# A nanobody against Shewanella acyl carrier protein

The binder, a nanobody, covers a mostly helical face of acyl carrier protein from an unclassified Shewanella, where nonpolar side chains lie among polar and charged ones. All structures and outcomes here are computed, not measured.

Target sequence: MTINDVTNFIIDYVRQHLEDDSQIIDENCNFVSTGYLDSFAILSLIMTLESQYEIKFAPSELAESELQVIGNLAQVVVNKIAGRD

Starting binder: QVQLQESGGGLVQPGGSLRLSCAASGSIFIIDVMGWYRQDPGKGRELVALINTGGRIKYAGSVKGRFTISRDNAKNTVYLEMSSLKPEDTAVYYCNALRLNSGGLFDFFWGQGTQVTVSS

Numbering is sequential along each chain, not by an antibody scheme. Residues belong to the binder unless marked as the target's. Each variant is compared with the working design, which is replaced only when a variant is predicted to bind better.

## A97L and F108S

Q: Is the A97L/F108S variant predicted to bind more tightly than the working design?

A: No; predicted binding is weaker. In CDR3, A97 only grazes target L43, while F108 rests against target I46, F57 and L62. Serine probably cannot cover that nonpolar patch, but the variant has no reliable pose to confirm this.

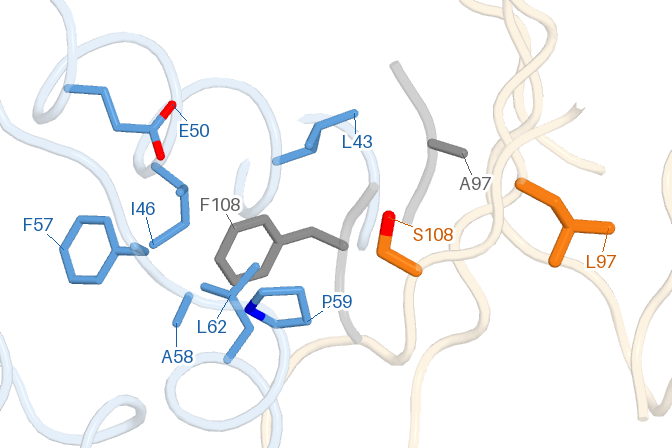
F108S and A97L near target L43, I46, F57 and L62, with old side chains gray, new ones orange and target residues blue. The close-ups each come from a single predicted structure, whose polar contacts are dashed; the discussion ignores those that don't recur across predictions.

## L50E, L100E and L105R

Q: Would L50E, L100E and L105R be expected to raise or lower binding?

A: Lower it, most likely. L50 in CDR2 meets target F40; in CDR3, L100 brushes target S39 and L105 lies along target A63, E64 and S65. Burying new charges may be costly, though the variant's placement is too uncertain to tell.

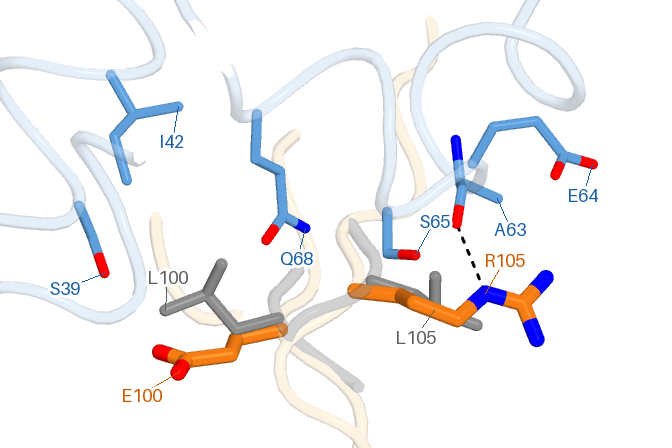
L105R and L100E near target S39, A63, E64 and S65.

## F106H and F108S

Q: Would F106H and F108S tighten or loosen the modelled grip?

A: Loosen it, by prediction. F106 sits against target I42, I46 and L62, beside F108. No dependable pose emerges, plausibly because both replacements are more polar and suit this greasy surface less well.

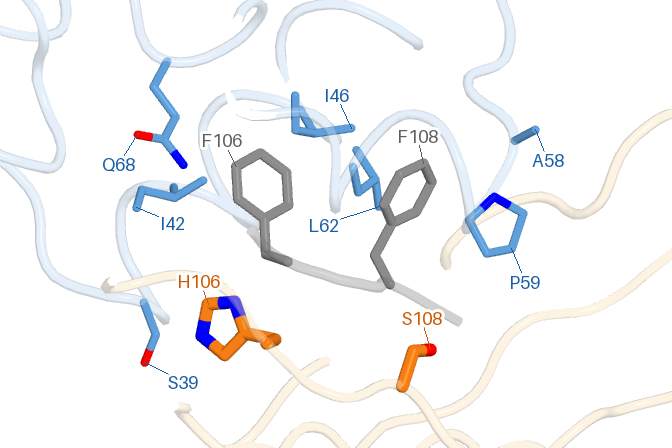
F106H and F108S near target I42, I46 and L62.

## L105E and F108E

Q: Are L105E and F108E a route to tighter, looser or the same predicted binding?

A: Much looser, as modelled, with no settled pose. Glutamate at 105 could repel target E64, and at 108 it would bring charge onto a hydrophobic patch.

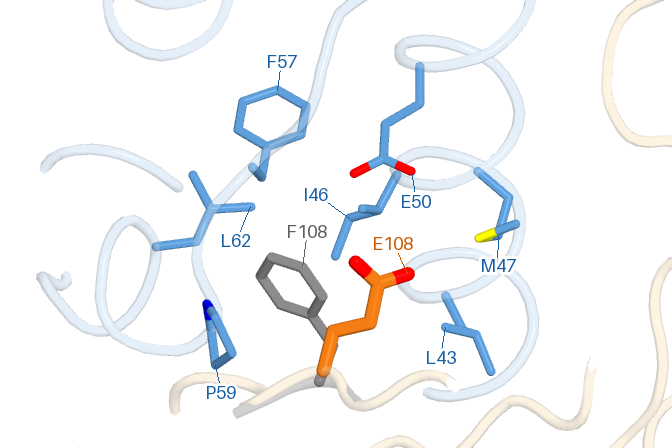
F108E near target I46, F57 and L62, with the variant laid onto the earlier design's pose.

## V33Y and N52H

Q: Would V33Y and N52H improve our hit?

A: No, a predicted setback. V33 in CDR1 nestles among target S39, F40 and L43, and N52 in CDR2 also touches target F40. Larger rings may crowd this spot, although their positions cannot be modelled reliably.

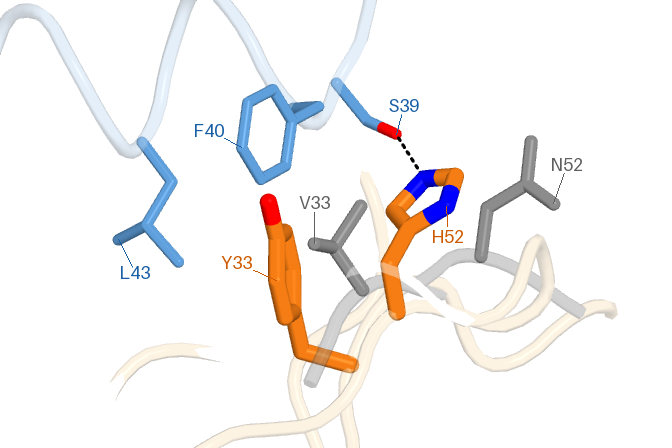
V33Y and N52H near target S39, F40 and L43.

## K58T, L105F and F108R

Q: Is the K58T/L105F/F108R variant expected to bind more tightly?

A: No; computed binding is far weaker. K58 in CDR2 leans on target F40, and the variant has no trustworthy pose. Another charge replacing the F108 ring is a plausible cause, but the other substitutions may contribute.

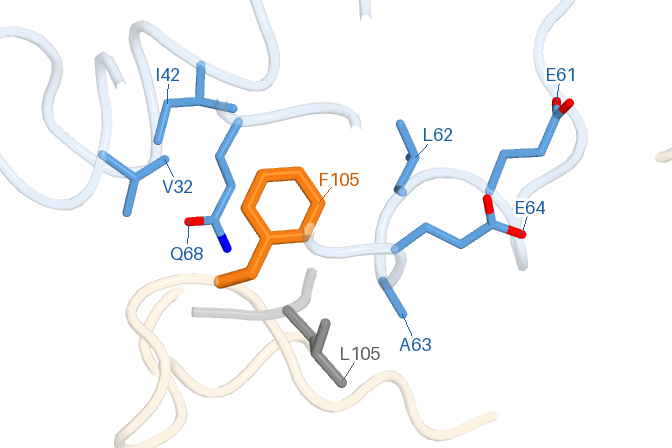
L105F near target L62, A63, E64 and Q68.

## L100F, L105Y and F108W

Q: Are L100F, L105Y and F108W predicted to raise or lower binding?

A: Neither; predicted binding stays about level. In a shifted pose, F100 reaches target V32, S39 and I42, Y105 keeps only target S65, and W108 meets target L43 and L62. Keeping a large hydrophobic ring at 108 may explain the tolerance.

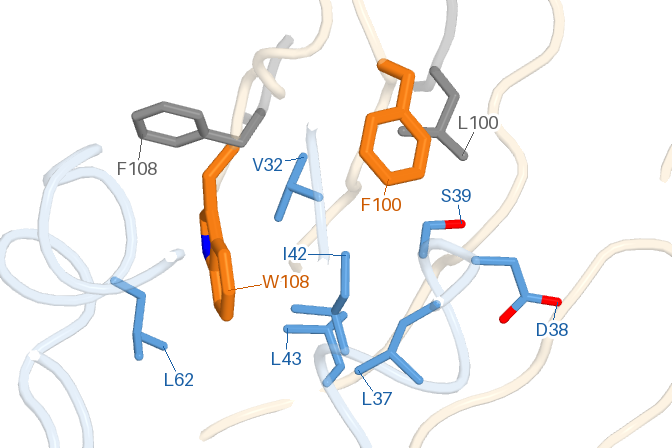
F108W and L100F near target V32, I42, L43 and L62, with the old binder laid onto the new pose.

## V33S and G104T

Q: Would V33S and G104T tighten or loosen the predicted grip?

A: Neither, likely. The pose shifts, and S33 trades valine's nonpolar contacts for a hydrogen bond to target S39. In CDR3, T104 keeps the backbone hydrogen bond to target Q68, adds one to target S65 and touches target A63. Gains and losses seem to cancel.

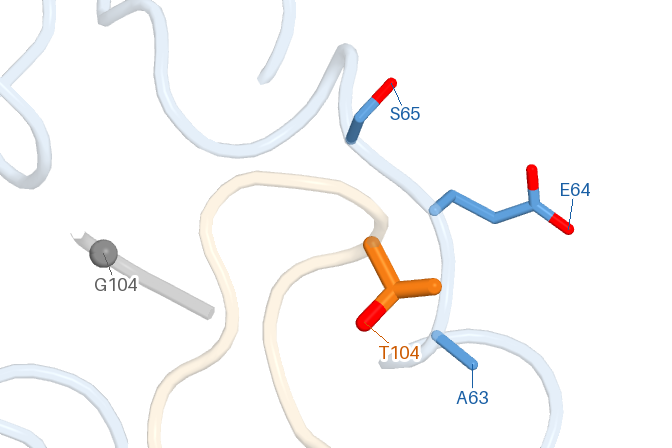
G104T near target A63, E64 and S65, with the old binder laid onto the new pose.

## V33A and R56K

Q: What is the computed verdict on V33A and R56K: tighter, looser or the same?

A: The same, by prediction. A33 retains only target L43. In CDR2, K56 stays against target F40 but lacks arginine's salt bridge to target D38, suggesting that the bridge is dispensable.

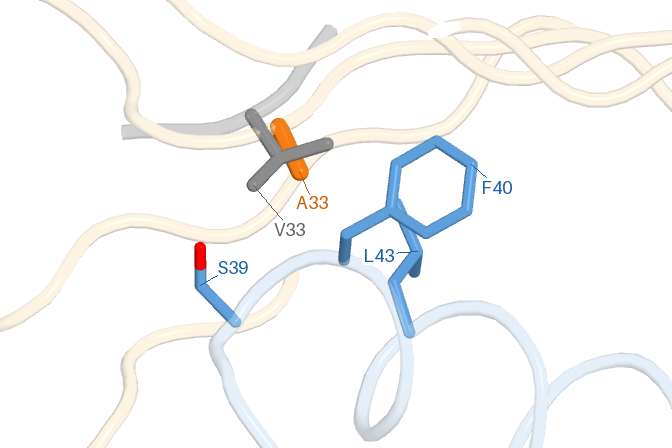
V33A near target S39, F40 and L43.

## L50E and L98M

Q: Would L50E and L98M improve our hit?

A: No, a computed setback, with no clear pose. L98 in CDR3 contacts target I42 and L43. Methionine stays nonpolar, so suspicion falls on the recurring glutamate beside target F40, though it is never tested alone.

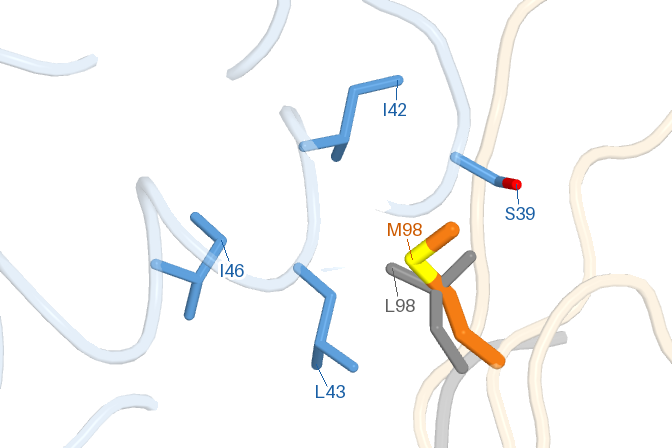
L98M near target I42, L43 and I46.

## R56Q, I57T and L105G

Q: Is the R56Q/I57T/L105G variant predicted to bind more tightly?

A: Yes, it is, and it becomes the working design. Q56 keeps target F40 without the salt bridge, and T57, like isoleucine, only skims that ring. G105 gives up target A63, E64 and S65 and just brushes target Q68. The contacts do not explain the gain; glycine may let CDR3 settle differently.

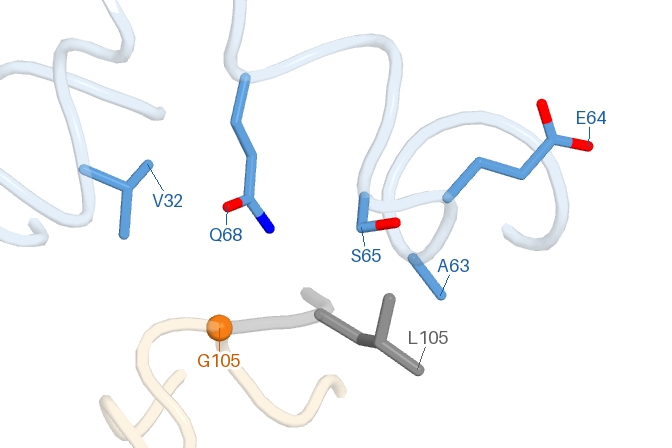
L105G near target A63, E64, S65 and Q68.

## V33Y and T57I

Q: Would V33Y and T57I be expected to raise or lower binding?

A: Lower it sharply, most likely, leaving no credible pose. Tyrosine again seems too bulky for the space beside target S39, F40 and L43, but undoing I57T may also matter.

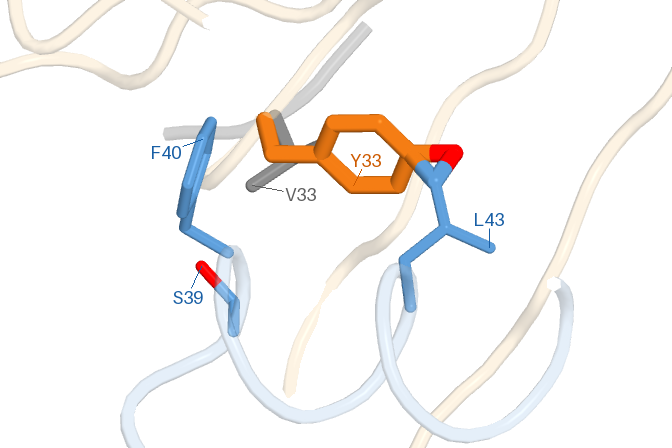
V33Y near target S39, F40 and L43.

## K58A and G103R

Q: Would K58A and G103R tighten or loosen the computed grip?

A: Tighten it, as modelled, and both are carried forward. Lysine's contact with target F40 gives way to alanine's light touch on target F40, S44 and M47. In CDR3, R103 grazes target S65 and Q68, where glycine had no steady contact. F106 gains target S39 and L43, so the benefit may be indirect.

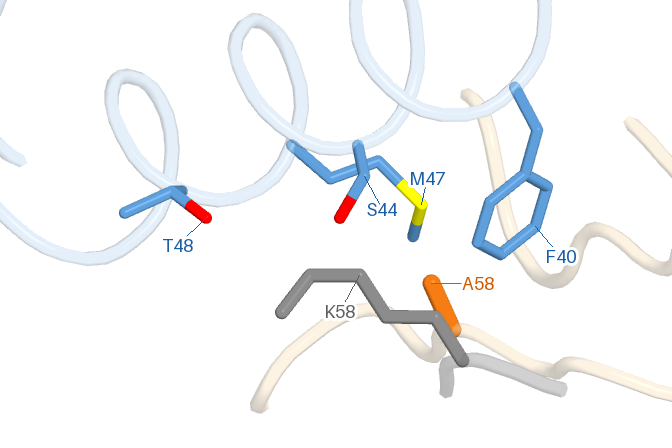
K58A near target F40, S44 and M47.

## L50D and Y59F

Q: Do L50D and Y59F give tighter, looser or the same modelled binding?

A: About the same, by prediction. The pose shifts: D50 meets target F40 in place of leucine's target L43 and M47, and F59 loses tyrosine's faint contact with target M47. An acid at 50 therefore seems tolerable in this setting, despite the earlier glutamate results.

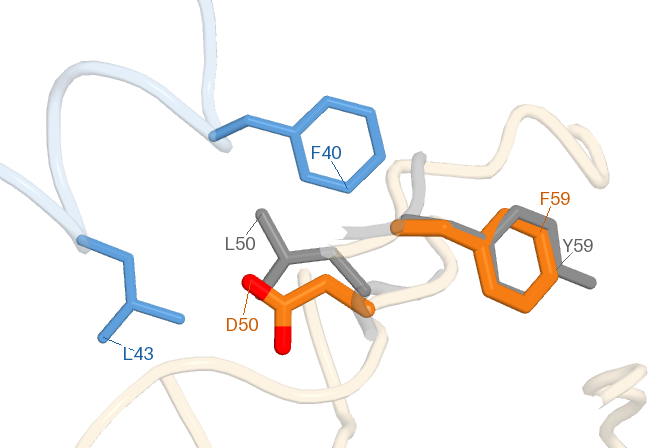
L50D and Y59F with target F40 and L43, the old binder laid onto the new pose.

## I31F and F109L

Q: Would I31F and F109L improve our hit?

A: Yes, a predicted improvement, and both join the working design. Neither position 31 in CDR1 nor 109 in CDR3 steadily touches the target, before or after. F106 gains contact with target L62, perhaps through a change in loop shape.

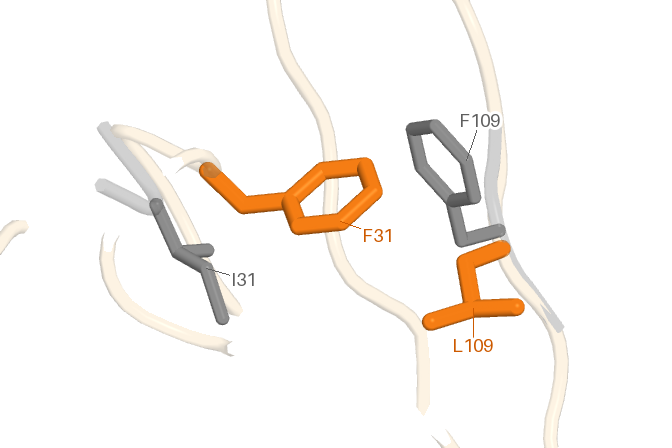
I31F and F109L, with no target residue close enough to draw.

## D32Y and R103Y

Q: Is the D32Y/R103Y variant expected to bind more tightly?

A: No; modelled binding is far weaker. D32 in CDR1 hydrogen-bonds to target S39, and R103 now makes a backbone hydrogen bond to target Q68. Both bonds vanish with the tyrosines, as does F106's backbone bond to target L62. These polar links probably hold the loops in place.

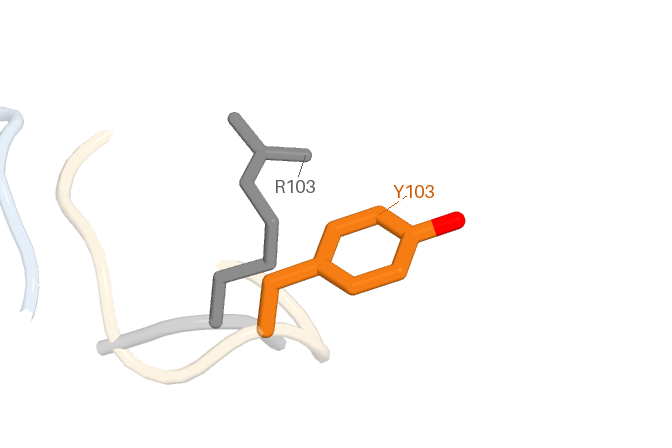
R103Y, with no target residue close enough to draw.

## V33I, A58K and F106W

Q: Are V33I, A58K and F106W predicted to raise or lower binding?

A: Lower it greatly, most likely. I33 keeps valine's partners, and K58 returns to target F40. W106 reaches target F31, V32, L67 and Q68 but leaves target S39 and L43. The pose shifts and framework E46 loses its salt bridge to target K56, so added bulk may displace the binder.

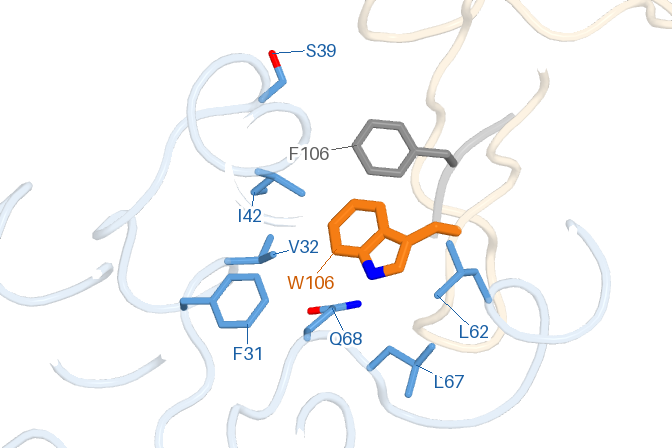
F106W near target F31, V32, I42, L62 and L67.

## I30S, L100T and F108H

Q: Would I30S, L100T and F108H tighten or loosen the modelled grip?

A: Loosen it, by prediction. Position 30 in CDR1 makes no steady contact either way. T100 loses leucine's contact with target I42. F108 now covers target P59 and L62, whereas histidine merely skims the proline, and F106 also loses target L43 and L62. Reduced hydrophobic cover is the likely cost.

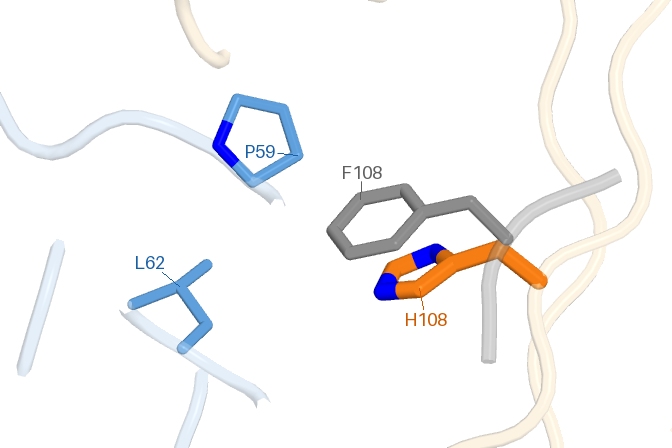
F108H near target P59 and L62.

## T57P and F106L

Q: What is the predicted verdict on T57P and F106L: tighter, looser or the same?

A: Looser, as computed. P57 still grazes target F40. L106 keeps target L43 and L62, including the backbone bond, but loses target S39 and I42. Leucine may underfill the site, or proline may strain CDR2.

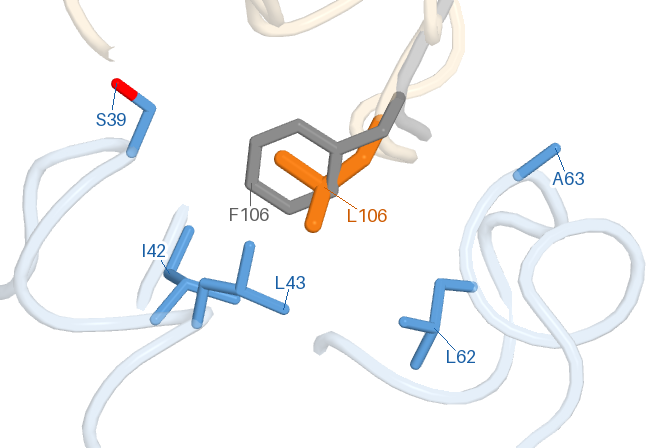
F106L near target S39, I42, L43 and L62.

## What this target wants

The best design carries I31F, R56Q, I57T, K58A, G103R, L105G and F109L. Its predicted binding is far better than the starting binder's, with moderate confidence in the interface.

Final binder: QVQLQESGGGLVQPGGSLRLSCAASGSIFIFDVMGWYRQDPGKGRELVALINTGGQTAYAGSVKGRFTISRDNAKNTVYLEMSSLKPEDTAVYYCNALRLNSRGGFDFLWGQGTQVTVSS

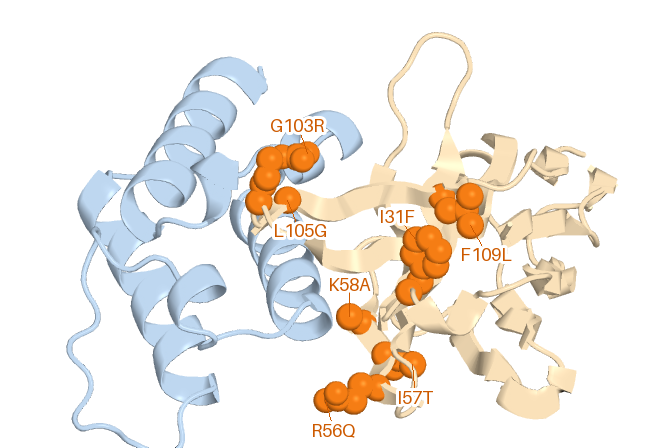
The final complex, with the target pale blue, the binder pale orange and changed side chains as orange spheres.

The predictions favor a hydrophobic CDR3: phenylalanine at 106 against target I42, L43 and L62, a large nonpolar ring at 108 over target P59 and L62, and leucines at 98 and 100 beside target L43 and I42. A compact residue at 33 suits the space by target F40, which N52 and Q56 also touch. Around this core, the favored design keeps D32 bonded to target S39, R103 to target Q68 and E46 to target K56, with little bulk at 58 and 105.

The predictions disfavor tyrosine at 32, 33 or 103, glutamate at 50, polar or charged residues at 108, and the replacements tried for F106. Every substitution comes with others, so these preferences remain inferences.